Fitting a minibinder to the helical face of FlbT

A site that mixes nonpolar and polar side chains poses a double problem: a binder must cover the oily patches closely without stranding the neighbouring groups that would otherwise bond to water. The flagellar protein FlbT of Methylobacterium presented such a surface to a helical minibinder of 71 residues.

Target sequence, possibly one domain of the protein: MALKLTIRPGETVYINGAEICNAGSGVSLVIKNHCRILRESEMIRESEATSPCSKMVFALQQIVLKENPFEELNELSRLAVQILQAMPSAAPQILEIQQLLSEKKTHVAFKKGKALMVLEAECFREAAAGRTTMG

Starting binder: SRGRELVERMRREGPEPAARAFRALMDEVDEAHRRGSPAAREGNELFDEAMDIIRRSPELAEAVQRVLEEQ

The predicted pose of the binder on its target:
């Protein structure tokens, strides 16, 4: 089960916590074992984490990056309560993220968090459209 | 503790009362975080236990979503 990883010039990728920046021309690597991979381009900046779901995504990416992310796991629980109170329809997604984290599938949880952030943005867009229509 | 009592109710009661106990637990956890006390850490642990209980029971998961949406 090999993964082909193409890294562009100047691109940063994290592999099992190691930060790797390609200082040269483009390269294709084959990773022959399972590993945790997170591309910098998949990440959001802290300044972009302005909503409860985007804050959860930021915490999840830190959980992917760190071996022992105790502070981030505590923050995640706090955010989960906030999200469920504000957006109860997110309960299935929150449950799935918690399940994945309990199974130590942190990158999959991060991807599900990004999907939840998209759902949150759609809810905001629908709310804004409703106000515009009513106004 | 009150939070521990709520989790134990979730284990022994049917889906509807367990879901309402979970909603009460979320209020307790949110309050503990606002106080910034050692209770916030216990609250997180209890919340994680509660989420595990919900995950193992499809009937409870449906009840939880319904109870939360009643707000």
């Amino acid at each position: 089960m090999a993964l082909k990883l193409t890294i562009r010039p100047g691109e940063t990728v994290y592999i099992n916590g190691a930060e790797i920046c390609n200082a040269g021309s483009g390269v294709s690597l084959v990773i022959k074992n399972h590993c945790r991979i997170l591309r910098e381009s998949e990440m959001i900046r802290e300044s972009e984490a302005t909503s409860p779901c985007s804050k959860m995504v930021f915490a999840l990416q830190q959980i992917v990056l760190k071996e022992n992310p105790f502070e981030e796991l505590n923050e995640l629980s706090r955010l989960a309560v906030q999200i469920l109170q504000a957006m109860p329809s997110a309960a299935p997604q929150i449950l799935e993220i918690q399940q994945l984290l309990s199974e130590k599938k942190t990158h999959v949880a991060f991807k599900k968090g990004k999907a939840l952030m998209v759902l949150e943005a759609e809810c905001f867009r629908e709310a804004a459209a409703g106000r515009t229509t009513m106004g | 503790s009150r939070g521990r009592e709520l989790v134990e109710r979730m284990r022994r009661e049917g889906p509807e009362p367990a879901a309402r106990a979970f909603r009460a637990l979320m209020d307790e956890v949110d309050e503990a975080h606002r106080r910034g006390s050692p209770a916030a850490r216990e609250g997180n642990e209890l919340f994680d236990e509660a989420m595990d209980i919900i995950r193992r029971s499809p009937e409870l998961a449906e009840a939880v979503q319904r109870v939360l949406e009643e707000q």

Every structure and outcome here was computed, and none was confirmed by experiment.

The target's helices displayed nonpolar A80, V81, L84, P88, P92, I94 and L95 among polar N74, S77, R78, Q85, S89, Q98 and Q99. At the outset, binder residues M26, F47, M51, I54, L68 and E69 lay against the nonpolar surface, H33 met target R78, and N44, D48 and R55 supplied hydrogen bonds. Each candidate was made from the baseline, the best design up to that point, and compared with it. Replacements always refer to the binder.

The first candidate carried D27→N and A61→G, and its predicted binding paralleled the baseline's. In helix 2, the aspartate had only grazed target Q85, whereas the asparagine formed a hydrogen bond with it. Position 61, in helix 4, made no lasting contact as either alanine or glycine. The added bond brought no net benefit to this pair, and the baseline stood.

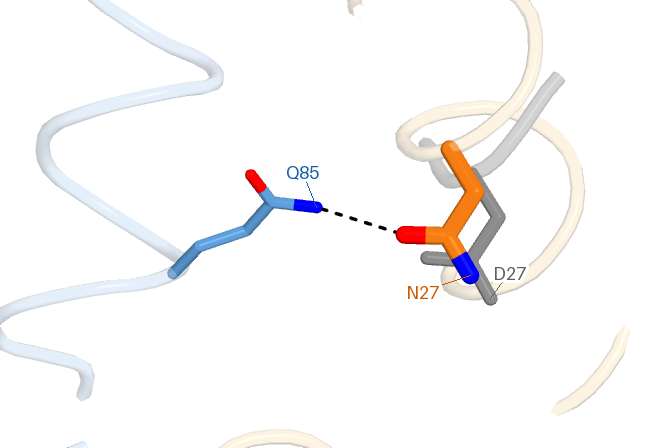
D27→N beside target Q85, with the old side chain gray, the new one orange and target residues blue. Dashes in these pictures mark polar contacts in a single prediction; only those that persist from model to model count as bonds in the text.

For F47→E with Q65→H, the computed verdict was strongly unfavorable. F47, in helix 3, had covered target A80, V81 and L84, while Q65, in helix 4, had brushed P88, S89 and P92. The candidate could not be placed reliably on the target. Pressing a carboxylate against nonpolar side chains costs it its hydration, a plausible cause, although the histidine may have contributed.

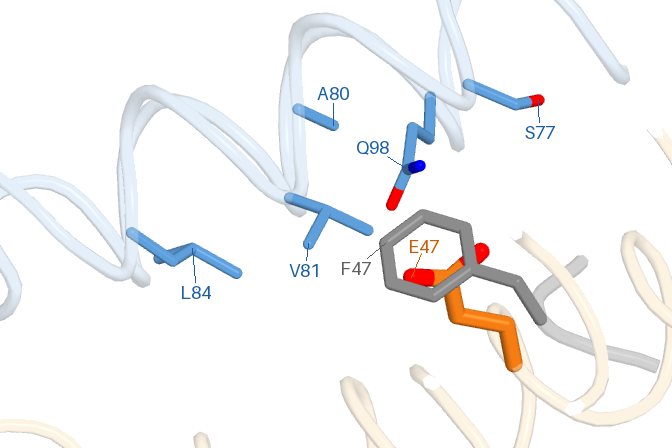
F47→E with target S77, A80, V81, L84 and Q98.

With F22→L and R55→N, the binder was predicted to grip far worse. F22, in helix 2, had only skimmed target L84, but R55, in helix 3, had rested against Q99 and hydrogen-bonded to it. No dependable complex emerged. Asparagine was perhaps too short to span that gap, though shrinking F22 could also have disturbed the binder's own core.

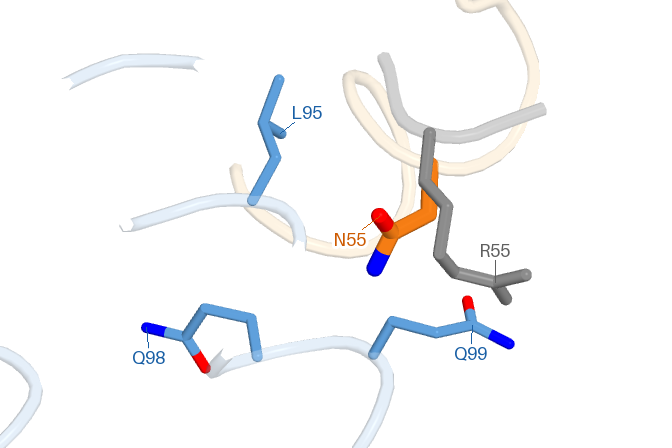
R55→N, laid onto the earlier design's pose, with target L95, Q98 and Q99.

The pairing of A61→Q and Q65→E was favorable for predicted binding. Glutamine 61 reached target L95, which the alanine had not steadily touched, and glutamate 65 settled against P92 where glutamine had made only glancing contacts. Long polar side chains can lay their methylene groups on a nonpolar surface while their tips stay wet, which may explain the gain from these helix 4 changes. Both were carried into the new baseline.

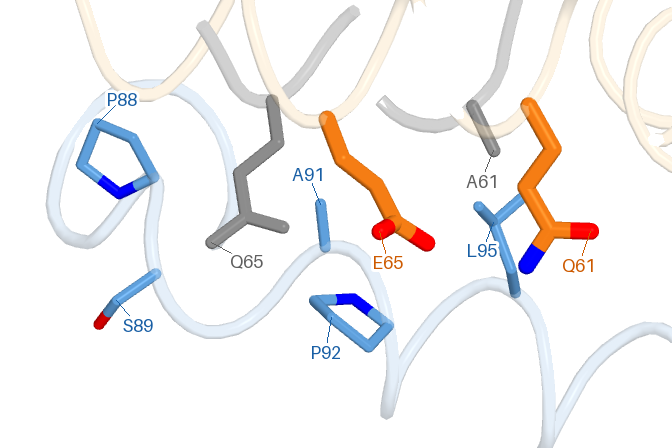
A61→Q and Q65→E with target P88, S89, A91, P92 and L95.

The candidate bearing R9→L and F47→L underperformed the baseline by a wide predicted margin. Position 9, in helix 1, had no persistent target contact before or after. Leucine 47 met target S77 and V81 but left A80 and L84. Binder L68 picked up L84, while M51 lost I94 and D27 lost the hydrogen bond it made to Q85 in this baseline. The interface had rearranged, but the loss could not be assigned to either replacement alone.

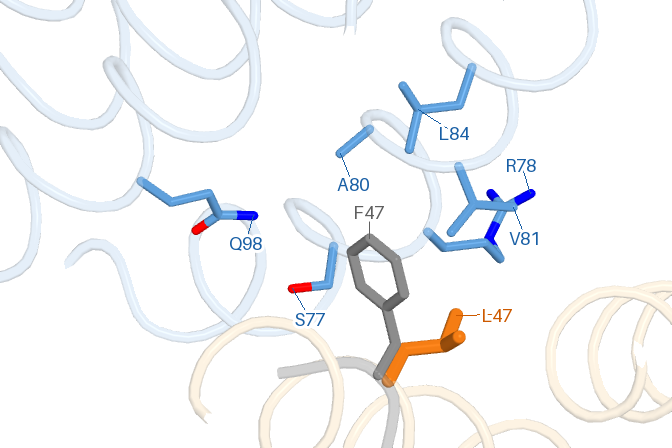
F47→L with target S77, R78, A80, V81, L84 and Q98.

Looking at R23→N and D48→E, the modelled verdict was again heavily unfavorable. R23, in helix 2, had lightly touched target Q85, and D48, in helix 3, had hydrogen-bonded to S77. The candidate's position on the target was uncertain. Glutamate preserves the charge but adds a methylene, possibly spoiling the bond to serine; the simultaneous loss of arginine's reach and charge was another possible cause.

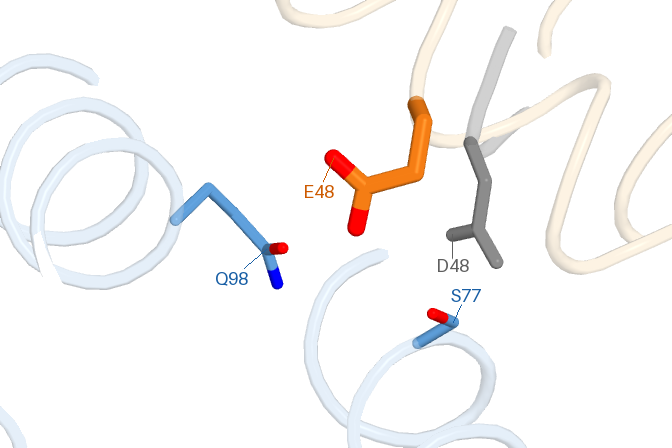
D48→E with target S77 and Q98.

With M51→V and R55→Y, the expected grip was much weaker. M51 had stretched from helix 3 across target I94, L95 and Q98, and R55 had lain along Q98 and Q99, bonding to the latter. No credible arrangement was found. Short, branched valine and rigid tyrosine probably could not follow this surface as the long, flexible originals had, although their separate effects were unknown.

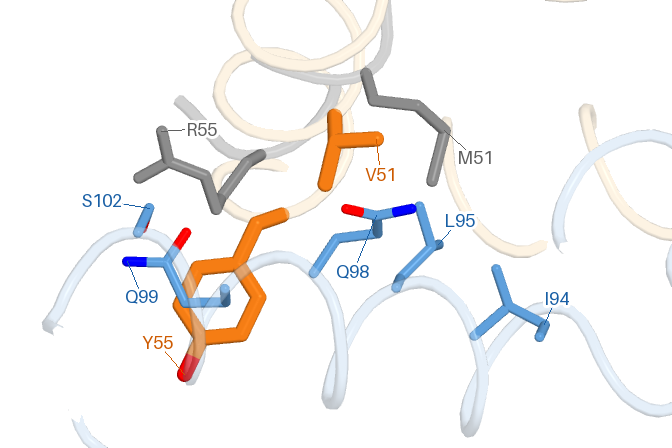
M51→V and R55→Y with target I94, L95, Q98, Q99 and S102.

N44→D combined with F47→L proved very unfavorable in the prediction. N44, in helix 3, had bonded to the backbone of target N74 and leaned on S77; aspartate, which lacks the amide's hydrogen-bond donor, merely brushed N74, S77 and R78. Leucine 47 retained only V81. Binder M26 shifted from L84 toward V81 and Q85, L68 gained L84, and the D27 bond to Q85 and M51 contact with I94 disappeared. Loosening neighbouring positions together may have been too costly.

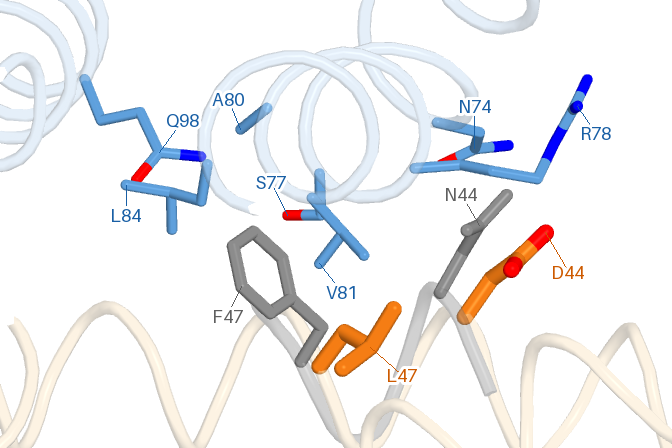
N44→D and F47→L with target N74, S77, R78, A80, V81, L84 and Q98.

Predicted binding of the candidate with R23→L and M26→K fell far below the baseline's. R23 had been marginal at target Q85, whereas M26, also in helix 2, had covered L84 and bonded to Q85 through its backbone. The complex could not be modelled with confidence. Lysine resembles methionine in length but ends in a charge, which probably suited the nonpolar patch poorly, whatever the replacement at 23 added.

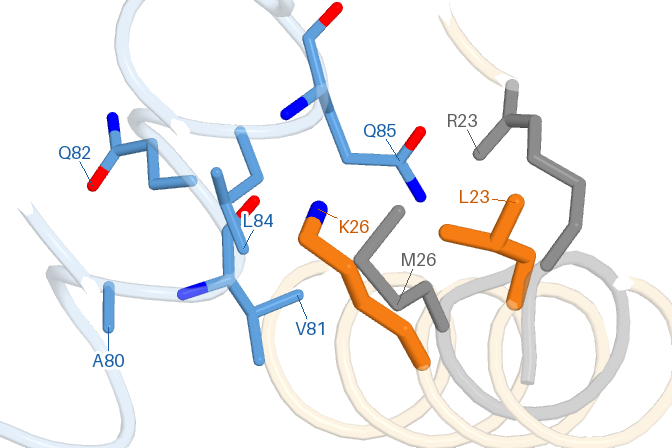
M26→K and R23→L, laid onto the earlier design's pose, with target A80, V81, Q82, L84 and Q85.

On D27→T with L68→N, the computed judgment was sharply unfavorable. D27 had hydrogen-bonded to target Q85, and L68, in helix 4, had rested on the ring of P88. No trustworthy placement remained. Threonine may have fallen short of the glutamine, and asparagine offered a polar amide to a proline surface better matched by hydrocarbon. Either could have accounted for the decline.

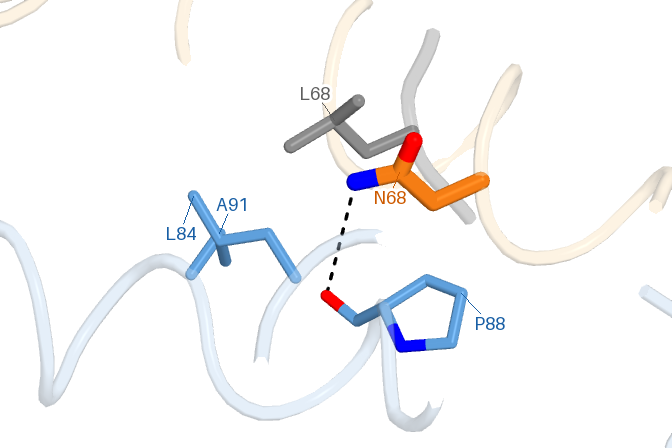
L68→N with target L84, P88 and A91.

With M26→L alone, the binder was predicted to grip far better. Leucine kept the contact with target L84 and added V81, although the backbone bond to Q85 was lost. Binder F22 also closed onto L84, and F47 onto S77. A compact, branched hydrocarbon apparently fitted this patch better than flexible methionine and let its neighbours seat more closely. This candidate became the baseline.

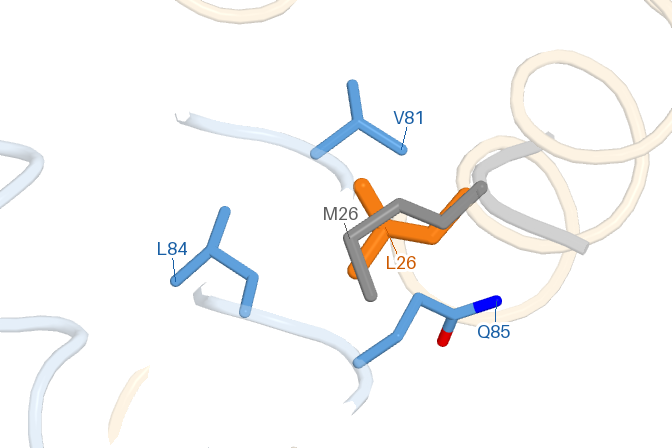
M26→L with target V81, L84 and Q85.

R23→K together with N44→Q had a large adverse effect on modelled binding. In the new baseline R23 hydrogen-bonded to target Q85, but lysine made no lasting contact. Glutamine 44 stayed against S77 and moved its hydrogen bond from the backbone of N74 to that of S77. Binder H33, F47 and E69 lost contacts with V81, S77 and S89, respectively. Both replacements conserved chemical class, suggesting that reach and bonding geometry mattered too.

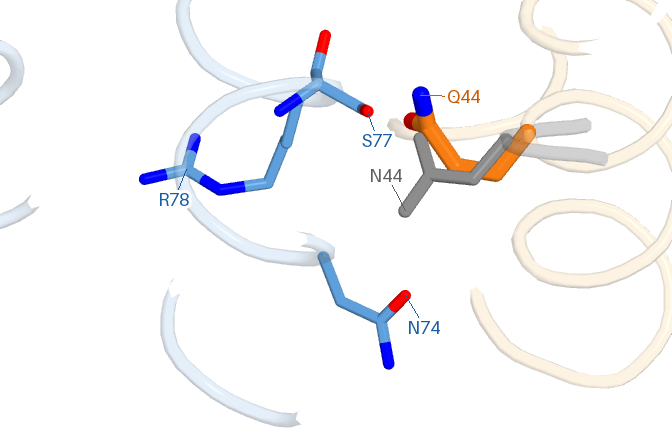
N44→Q with target N74, S77 and R78.

The L26→H and E69→H candidate was predicted to underperform the baseline severely. L26 had covered target V81 and L84, while E69, in helix 4, had lain against S89 and bonded to its backbone. The candidate found no well-defined position. A polar imidazole was probably a poor substitute for leucine on that patch, and the second histidine may have failed to reproduce the glutamate's bond.

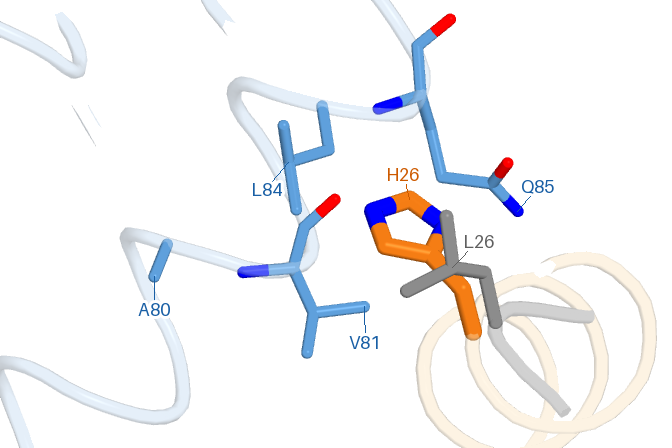
L26→H, laid onto the earlier design's pose, with target A80, V81, L84 and Q85.

For L26→Q and F47→M, the predicted verdict was deeply unfavorable. Both original residues had met target V81 and L84, with F47 extending to S77 and A80. No convincing complex was obtained. Introducing an amide at one position while removing the ring at the other presumably weakened the cover of the same patch from both helices.

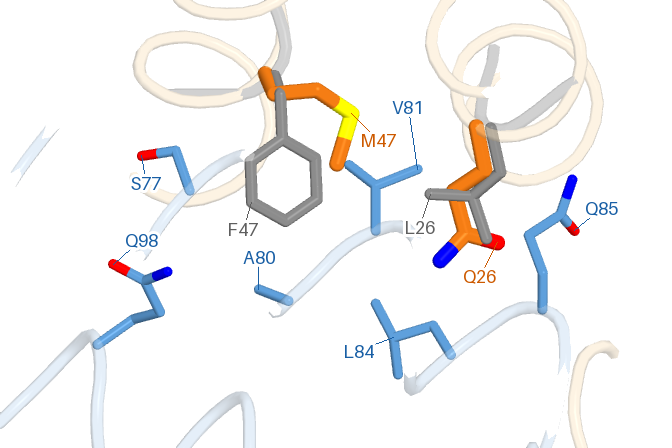
L26→Q and F47→M, laid onto the earlier design's pose, with target S77, A80, V81, L84, Q85 and Q98.

With F47→M by itself, the computed grip was also far worse. Methionine held only target V81, giving up S77, A80 and L84. Binder L26 gained a backbone bond to Q85 and D30 came against that residue, but R23 lost its bond to Q85 and N44 its bond to the N74 backbone. Nonpolar character alone was evidently insufficient; methionine's shape may have seated the helices differently. This replacement could by itself have explained the preceding result.

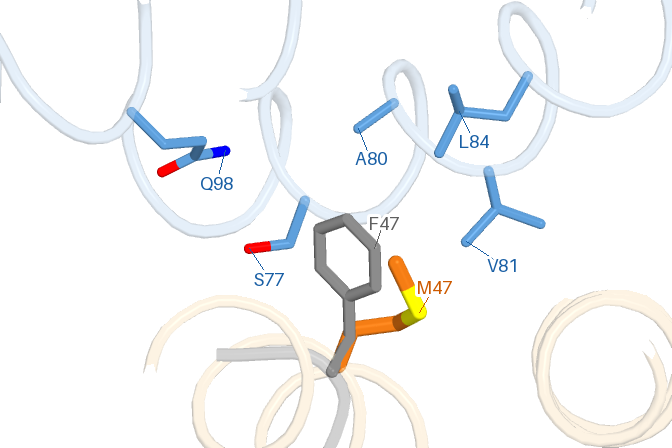
F47→M with target S77, A80, V81, L84 and Q98.

The combination of L26→F and Q61→Y was markedly unfavorable for expected binding. Leucine had fitted against target V81 and L84, and glutamine against L95. With aromatic rings at both positions, the binding arrangement became unreliable. The rings may have crowded spaces already adequately filled, though the pair did not reveal which was responsible.

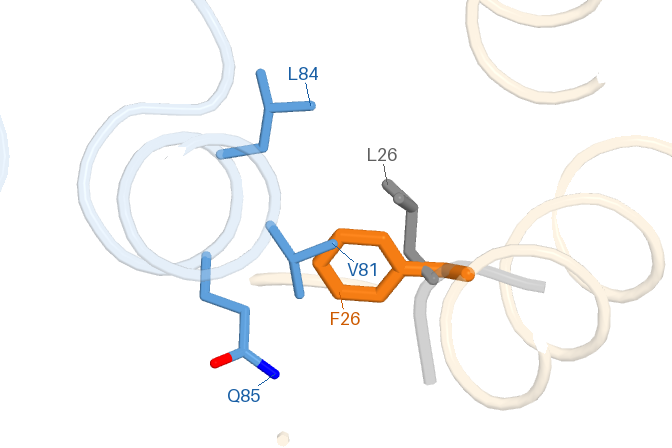
L26→F with target V81, L84 and Q85.

The candidate carrying G43→L and F47→L outperformed the baseline in predicted binding. Position 43, in helix 3, had no steady target contact in either form, and leucine 47 only grazed S77 and V81. Binder H33 moved from V81 to N74, N44 exchanged its bond to the N74 backbone for another with that residue, and R23 lost its bond to Q85. These contacts did not explain the gain. Leucine favors a helix more than glycine does and might have filled space vacated by the ring, but the earlier F47→L candidates had also lacked L26. Both replacements entered the baseline.

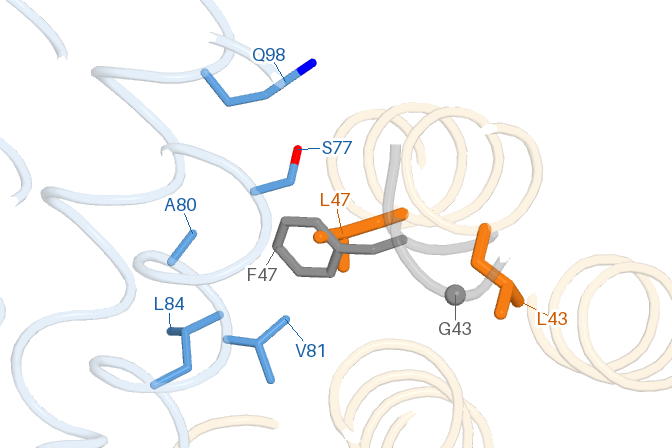
G43→L and F47→L with target S77, A80, V81, L84 and Q98.

Looking at N44→D with E69→D, the modelled verdict was strongly unfavorable. N44 had bonded to target N74 and rested against S77, while E69 had met P88. The candidate could not be positioned with any assurance. Losing the amide donor was a plausible cause, consistent with the earlier aspartate at 44, but shortening residue 69 may also have mattered.

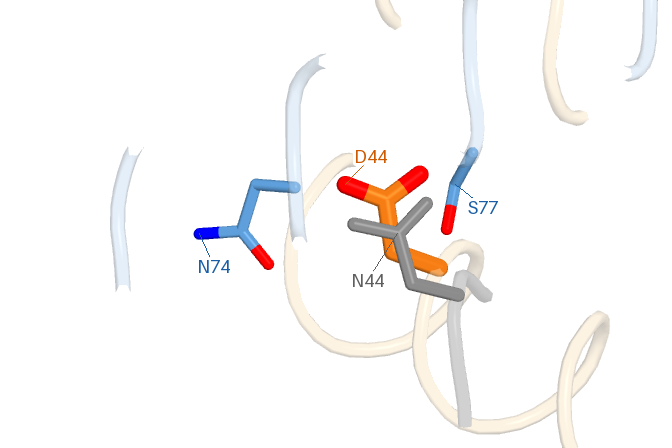
N44→D with target N74 and S77.

The best design overall therefore combined M26→L, G43→L, F47→L, A61→Q and Q65→E. Its interface was modelled with confidence, and its predicted binding was far better than the starting binder's.

Final binder: SRGRELVERMRREGPEPAARAFRALLDEVDEAHRRGSPAARELNELLDEAMDIIRRSPELQEAVERVLEEQ

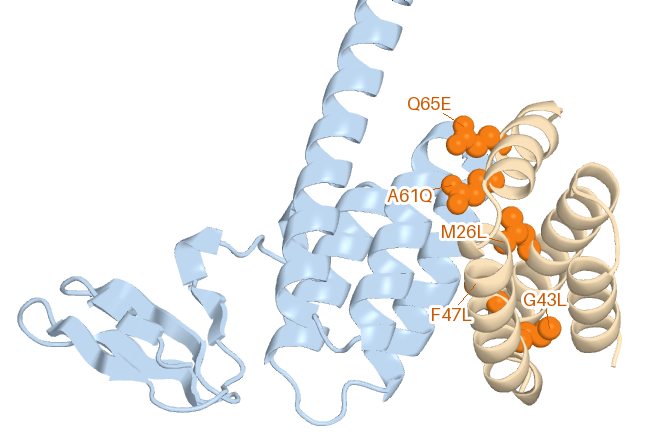
The whole final complex, with the target pale blue, the binder pale orange and side chains differing from the start as orange spheres.

The predictions favored close nonpolar cover of target V81 and L84, supplied by binder L26 with F22 and V29, and extended to P88 by L68 and E69. Leucine at 26 was the only gain traced to a single replacement; candidates with charged, polar or aromatic residues there fared badly, though always alongside another change. Position 47 depended on context: methionine was worse than phenylalanine, and leucine was favored only in the company of L43 and L26.

Around target I94, L95, Q98 and Q99, the predictions favored the reach of binder M51 and R55 beside nonpolar I54, with Q61 and E65 introduced as a pair. The polar contacts were best served by N44 at target N74 and S77, H33 at N74 and R78, D27 at Q85, and R55 bonding to Q98. The changes to avoid, mostly inferred from pairs, were charges placed on the nonpolar patch, added aromatic bulk at filled positions, and seemingly conservative swaps that altered a polar side chain's reach or removed the donor at 44.